# Designing a minibinder against thioredoxin-dependent peroxiredoxin

Target, thioredoxin-dependent peroxiredoxin: MSVQSGNQQVKGKVQVGDKAPDFTLPSQDGKSVQLGTYLGKKNVVLYFYPRDNSPACTAEACAFRDSYEVFSDAGAAVIGINSGSVASHQQFASKNRLPFPLLSDENSAVRKLYGVPATLGLIPGRVTYIIDKKGVVRHIFSALLAAEKHIEEALKILEQLKHEEA

Starting binder: NPLSKKEKFMIIDAIDYMELMRDVLRERAKKMGDDEESKKEFRELVRKLIEEFRRLMRERLENQ

In silico complex, binder last:
């Protein structure tokens, strides 16, 4: 059963029910991370955020960090992504002790592939995708100004997926 | 004057948007010409970014 965001329609190309487009990007430790490697193994919380070290983006990353054991217990990996460099992500992850990968989409190819919008074409959106173990997008939550709700929405959907798998 | 958890996040979001907007406007100003059409376009961009901020905050409050 697909769950659609109750408060916002999906913007761009990827919709609930789609197979999540695959990609490979470097994480903050310089290692390549491919989304497809999680198939059959983990649910994925893939969250796009505007930039490193801003107040809302820091609060969002820290909230994902603080709930990381809950995500792990639900069989989920958390992955953050924006156009920041590997070096920027290294600093941001180290400063905030983030236990999950931050992926460098420097040319915005993955953002465009997913259809993540930008305000007036200038301020990148904040969008979280919940992807199940079959690689299917089960939920999309898009809200630039409600960073804390991204964690709440992800936890809600993962709890639903956990019960479906039991 | 203690703030609720939700009010603290709303303030963080507002500060965050203002910083993003400041950075966008700073970059545009570096490329801006000195003519009146360029100045008009810049003022219009500022107005649109502020309007969008107000719309997004209103939507957040309505979707509590």

The structures and binding effects here are a model's predictions, plausible perhaps, but never measured.

## D16N and N63K

What happens when binder D16, which hydrogen-bonds to target S54 and A56 and pairs with R126, becomes asparagine, and N63, grazing target K149, becomes lysine?

Predicted affinity falls, so the starting binder remains the working design. N16 keeps the S54 bond but loses the A56 bond and the salt bridge, while K63 makes no lasting contact. The missing negative charge is a likely cause.

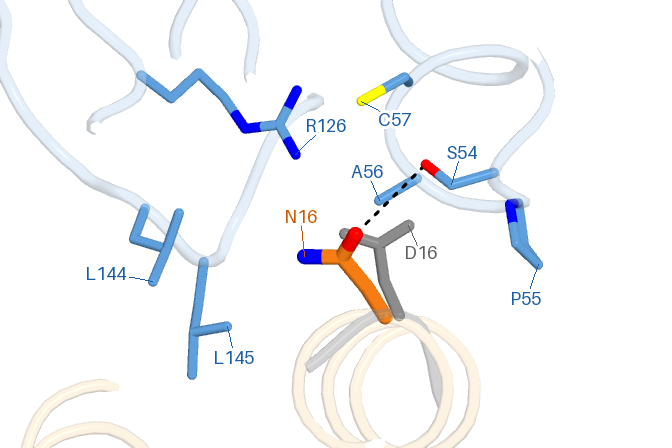
D16N beside target S54, A56 and R126, with the old side chain gray, the new one orange and target residues blue. Throughout, dashed lines are the polar contacts of just the one model drawn; some don't hold up in repeat predictions, and the text doesn't count them.

## I15A

Binder I15 only brushes target P55, so what does trimming it to alanine do?

It is expected to enhance affinity, and this becomes the working design. A15 still brushes P55, and binder R22 no longer sits near the like-charged target R51. Alanine's preference for helices may also help.

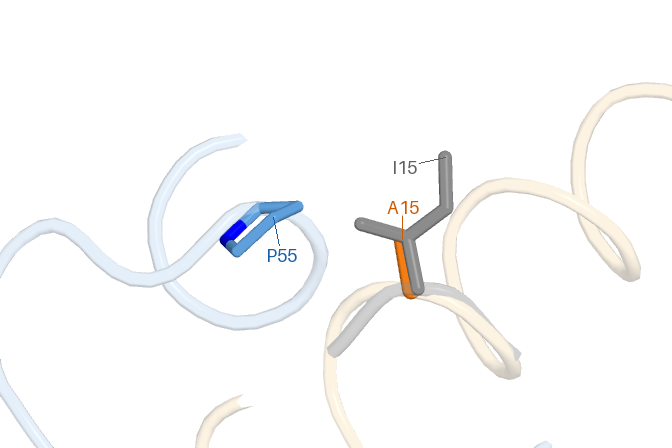
I15A beside target P55.

## E19R and E52D

Binder E19 forms a salt bridge with target R51 and touches P55, while E52 rests against target T119. How do arginine and aspartate fare in their places?

Predicted affinity drops sharply, and both are discarded. The model cannot place the binder reliably. Repulsion between R19 and target R51 is plausible, though E52D may contribute.

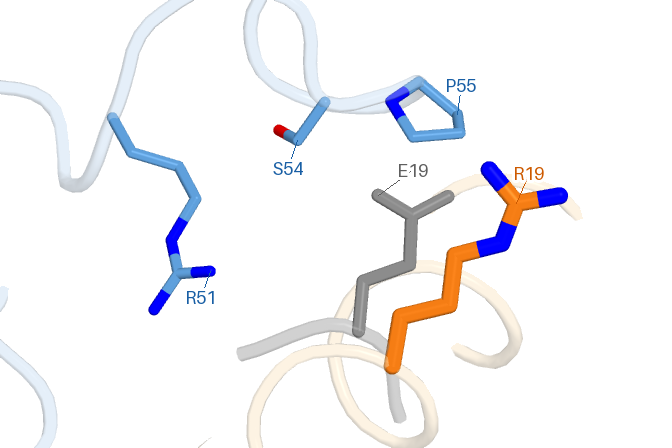
E19R near target R51, S54 and P55.

## Y17T and M57L

What if binder Y17, lying against target I123, L144 and L145, becomes threonine, and M57, also against L145, becomes leucine?

The design ranks far lower and is dropped. Its position on the target is uncertain. Threonine probably cannot cover the hydrophobic patch as the ring does, but the mutations are not tested separately.

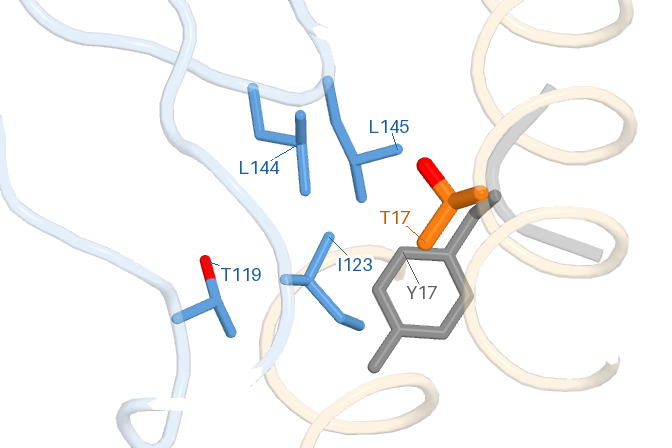
Y17T near target I123, L144 and L145.

## F9N and E19F

Binder F9 touches target E148, and E19 pairs with target R51. What comes of asparagine at 9 and phenylalanine at 19?

This is a better predicted binder, and both mutations join the working design. N9 still touches E148, and F19 lies against target R51, S54 and P55. The ring's packing may outweigh the lost salt bridge, or a polar residue may better suit E148.

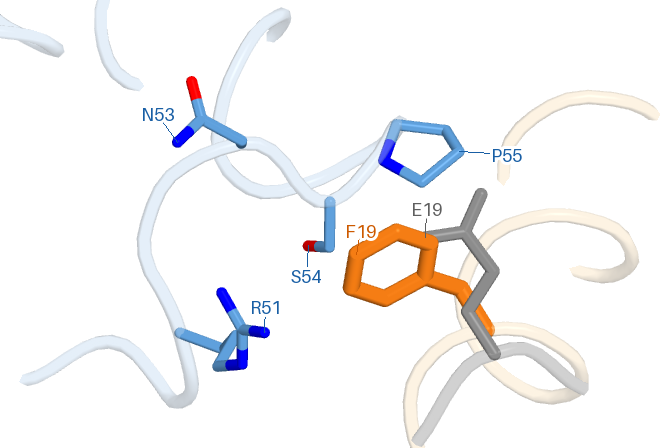
E19F beside target R51, N53, S54 and P55.

## V24I and L49I

How does isoleucine do in place of both binder V24, against target L122 and I123, and L49, against target L120?

Predicted affinity decreases greatly, so neither is kept. Both isoleucines retain those partners, though binder L45 loses target L122. Side-chain shape may matter along this loop, but the contacts hardly explain so large a fall.

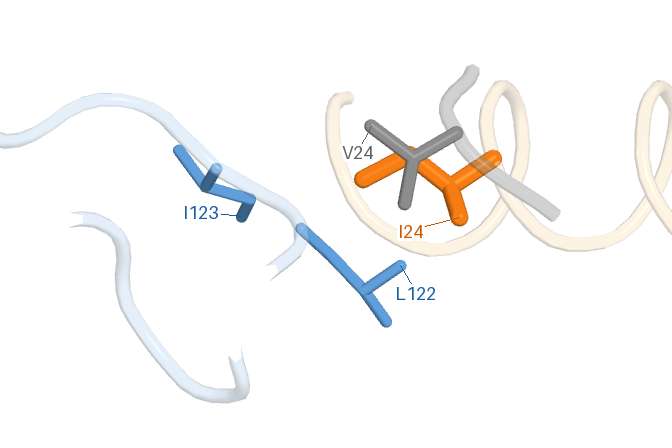
V24I beside target L122 and I123.

## M57F

Binder M57 leans on target L145; does phenylalanine there make a difference?

Predicted affinity is about the same, and M57 stays. F57 also meets L145, as do binder F53 and R60, while binder D13 loses its hydrogen bond to target A146. These changes may cancel out.

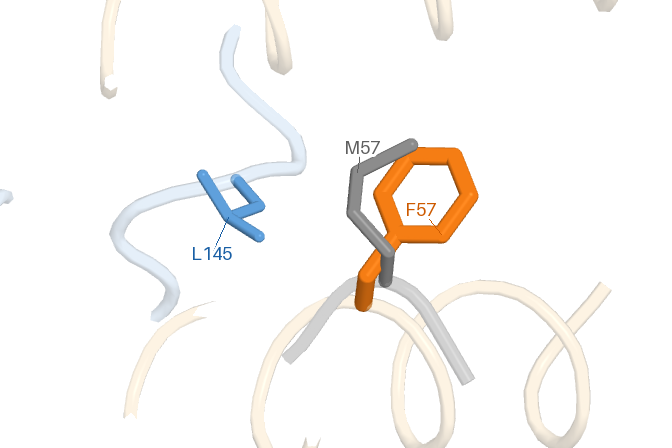
M57F beside target L145.

## D16N

What does asparagine alone do at binder D16, the partner of target S54, P55, A56 and R126?

It is expected to reduce affinity, and D16 stays. N16 keeps the hydrogen bonds to S54 and A56 but lacks the R126 salt bridge. Since the side chains are so alike in shape, this points to the value of the charge.

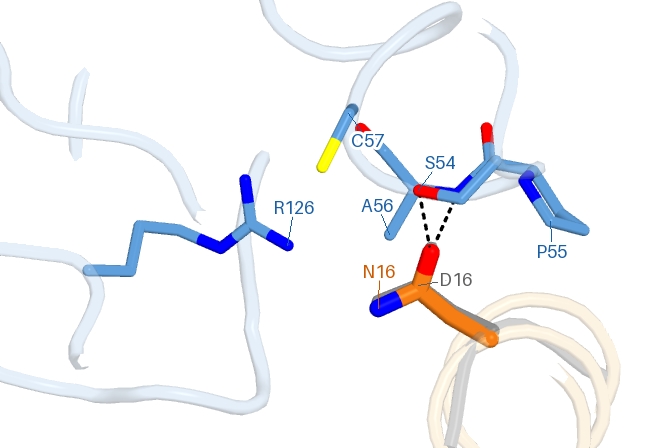
D16N beside target S54, P55, A56 and R126.

## I12T and V24A

Binder I12 covers target P55 and A56, and V24 meets target L122 and I123. What if they shrink to threonine and alanine?

The design ranks about level, and the working design stands. T12 keeps both partners, while A24 reaches only L122. Neither site seems to need its full bulk, unless the effects offset each other.

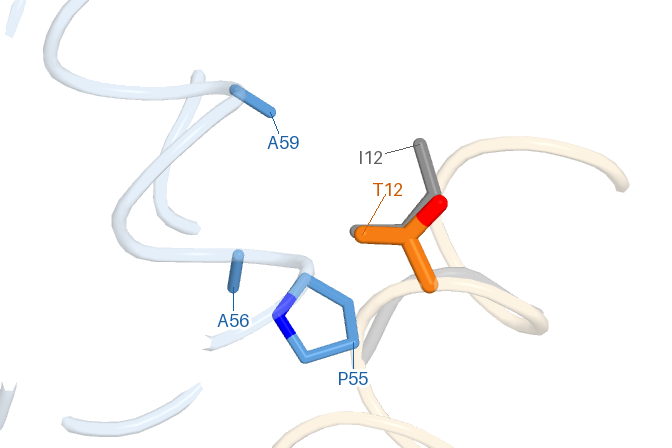
I12T near target P55, A56 and A59.

## D13V and L49M

Binder D13 touches target L145 and hydrogen-bonds to the A146 backbone near E148, while L49 meets target L120. Where do valine and methionine, respectively, leave the design?

It is a much poorer predicted binder and is set aside. V13 keeps L145 but cannot make the hydrogen bond, and M49 adds target I123. Binder N9, A15 and V24 also lose contacts, suggesting that D13 may help seat the first helix.

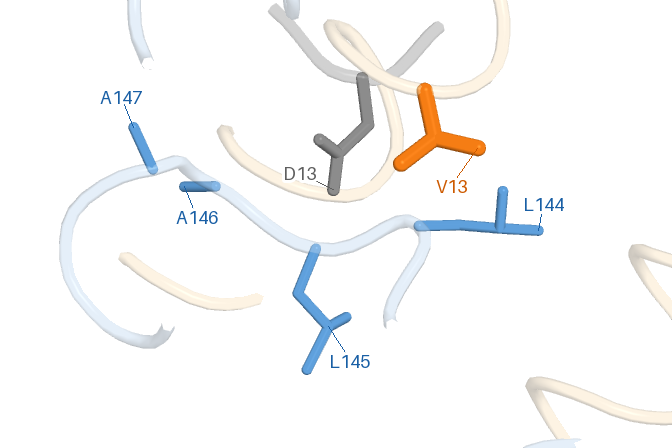
D13V near target L144, L145 and A146.

## D23Y and M57Q

What follows when binder D23, salt-bridged to target R51, becomes tyrosine, and M57, against target L145, becomes glutamine?

Predicted affinity rises, and the working design takes both. Y23 lies against R51 and hydrogen-bonds to it, while Q57 only skims L145. Binder N9 gains a hydrogen bond to target E148, and F19 reaches target N53. Aromatic rings may suit the flat, charged end of R51, though either mutation could be responsible.

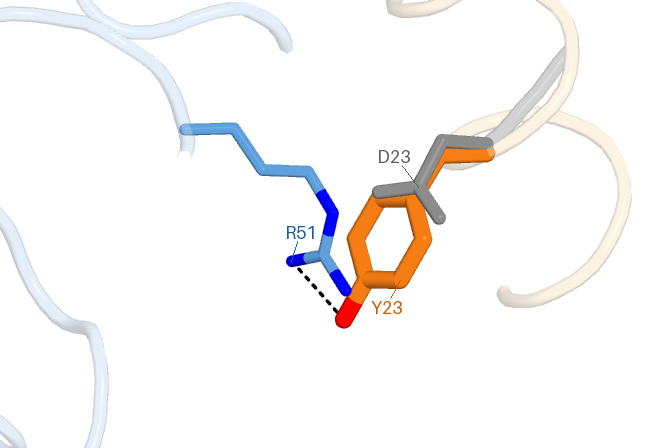
D23Y beside target R51.

## N9H

Can histidine stand in for binder N9, which hydrogen-bonds to target E148?

Predicted affinity hardly moves, so N9 stays. H9 makes the same bond, suggesting that either donor serves.

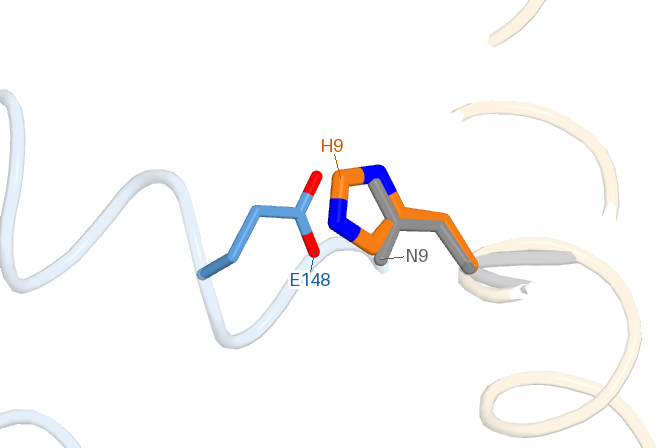
N9H beside target E148.

## D16F and V24F

What about phenylalanine at both binder D16, bonded to target S54, A56 and R126, and V24, against target L122 and I123?

The design ranks much lower and is not kept. F16 spreads across target P50, S54, P55, A56, L144 and L145, and F24 adds P124. However, D16's polar bonds vanish, as do the hydrogen bonds of binder N9 and D13. Extra packing apparently cannot replace them.

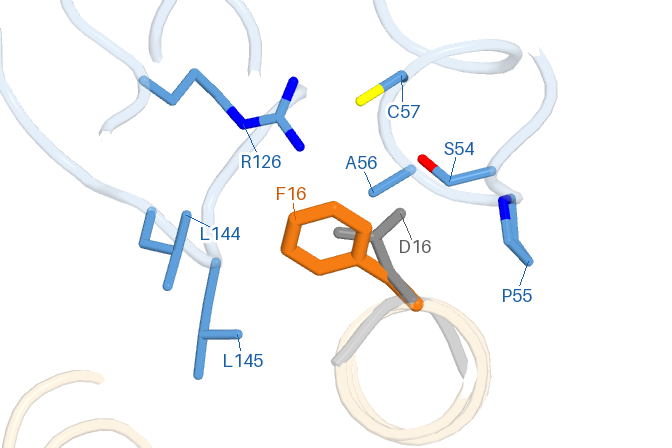
D16F among target S54, P55, A56, R126, L144 and L145.

## D16H and R60N

Binder D16 pairs with target R126, and R60 pairs with target E148 while touching A146. What do histidine at 16 and asparagine at 60 bring?

They are expected to reduce affinity greatly and are dropped. H16 hydrogen-bonds to R126 but no longer to S54, N60 scarcely reaches target L145 and A146, and binder N9 leaves E148. Losing both salt bridges is the likely cost.

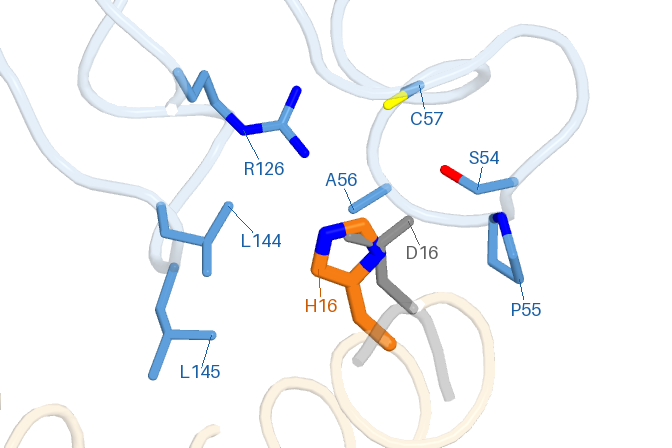
D16H near target S54, A56 and R126.

## N9Y and D13I

Binder N9 hydrogen-bonds to target E148, and D13 to the target A146 backbone. How do tyrosine and isoleucine, respectively, compare?

Predicted affinity falls steeply, leaving the working design unchanged. Y9 instead bonds to the target L144 backbone and touches L145 and A146, while I13 has no consistent partner. As with valine, a branched hydrophobic residue at 13 may remove an anchor.

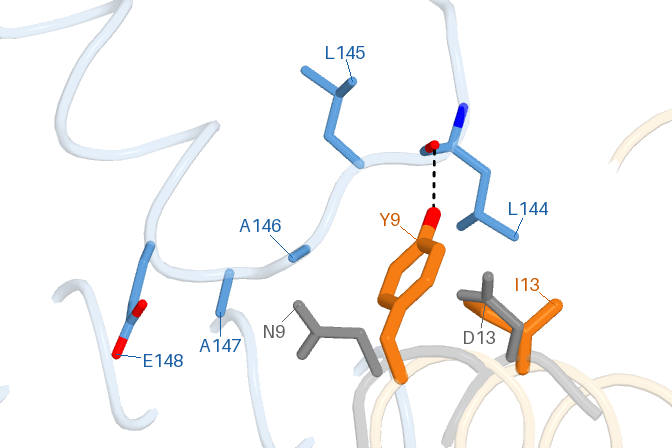
N9Y and D13I near target L144, L145, A146 and E148.

## A15I and R60K

What if binder A15, against target P55, returns to isoleucine, and R60, paired with target E148 beside A146, becomes lysine?

The result is a far poorer predicted binder, and neither mutation stays. I15 only grazes P55. K60 keeps the salt bridge and bonds to the target L145 backbone, but binder N9 and D13 lose their hydrogen bonds. Undoing I15A probably costs something, and lysine may disturb the arrangement around E148.

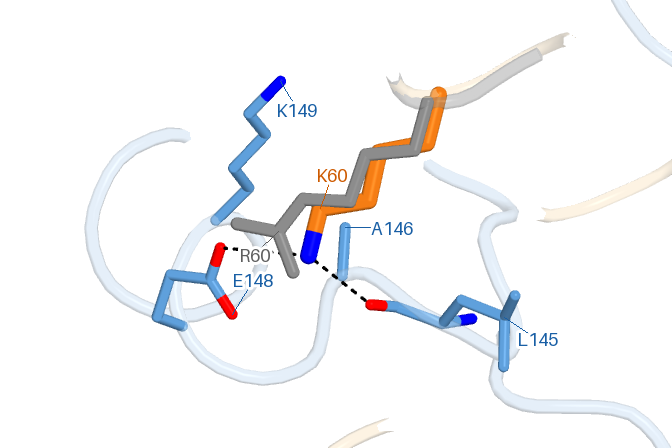
R60K near target L145, A146 and E148.

## L49I and L56Y

Binder L49 meets target L120, and L56 meets target L144 and L145. What is the effect of isoleucine at 49 and tyrosine at 56?

Predicted affinity decreases markedly, and both leucines stay. I49 keeps L120, while Y56 touches only L145. L49I is shared with an earlier steep fall, which makes it a suspect, though it is never tested alone.

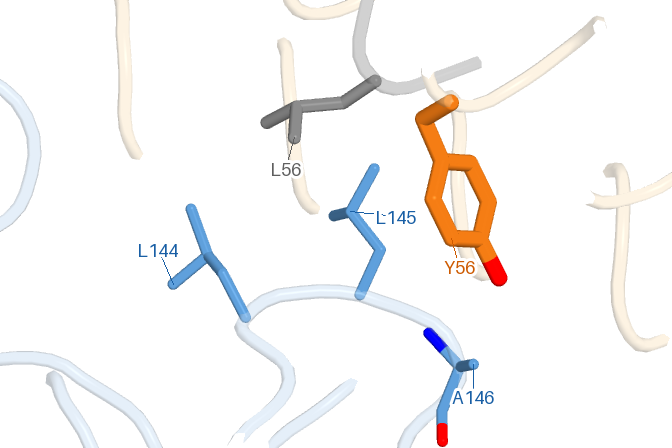
L56Y near target L144, L145 and A146.

## Y17F and L20F

How does phenylalanine fare at both binder Y17, against target I123 and L144, and L20, against target P50 and I123?

This design ranks far lower and is discarded. F20 adds target R51 and S54, but F17 loses regular contact. The larger residue at 20 may push its neighbor away, or the tyrosine hydroxyl may matter.

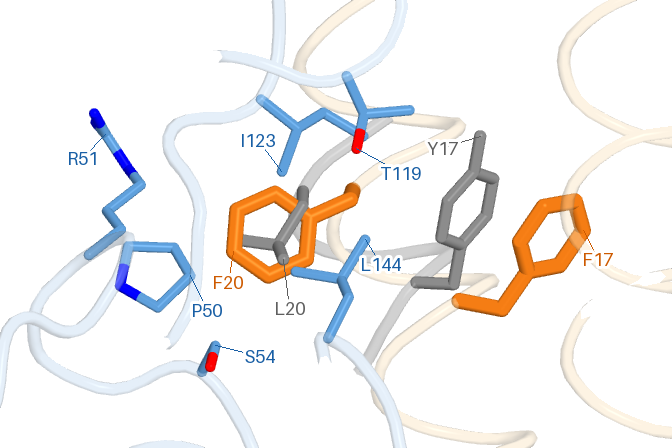
Y17F and L20F near target P50, R51, I123 and L144.

## The overall best design

The best design carries F9N, I15A, E19F, D23Y and M57Q. It is a far better predicted binder than the start, with a confidently modelled interface.

Its sequence: NPLSKKEKNMIIDAADYMFLMRYVLRERAKKMGDDEESKKEFRELVRKLIEEFRRLQRERLENQ

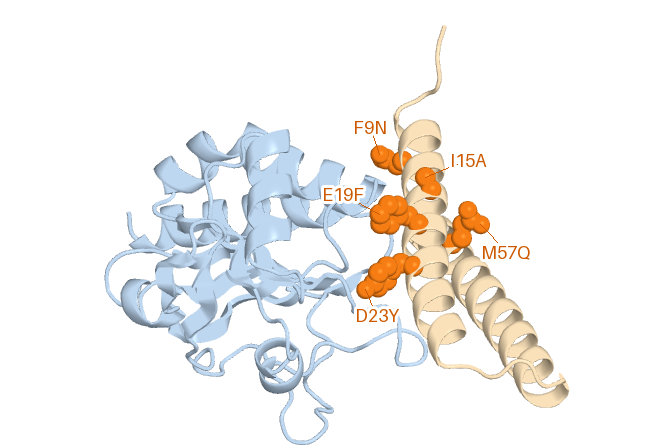
The final complex, with the target pale blue, the binder pale orange and side chains that differ from the start as orange spheres.

## What this target wants from a binder

The predictions favor aspartate at binder position 16, bonding to target S54, A56 and R126; even asparagine alone lowers predicted affinity. Around target A146 and E148, they favor binder D13, R60 and a hydrogen-bond donor such as asparagine or histidine at 9. Near target R51 and P55, they favor binder F19, Y23 and a small alanine at 15.

Binder Y17, L20, L49 and L56 cover the hydrophobic surface formed by target P50, L120, I123, L144 and L145, and appear best retained. Position 24 seems to suit valine or alanine, while 12 and 57 look more tolerant.

The predictions argue against a positive charge at 19, hydrophobic replacements at 13 or 16, and extra bulk at 20 or 24. Most of these lessons come from paired mutations, so individual contributions remain uncertain.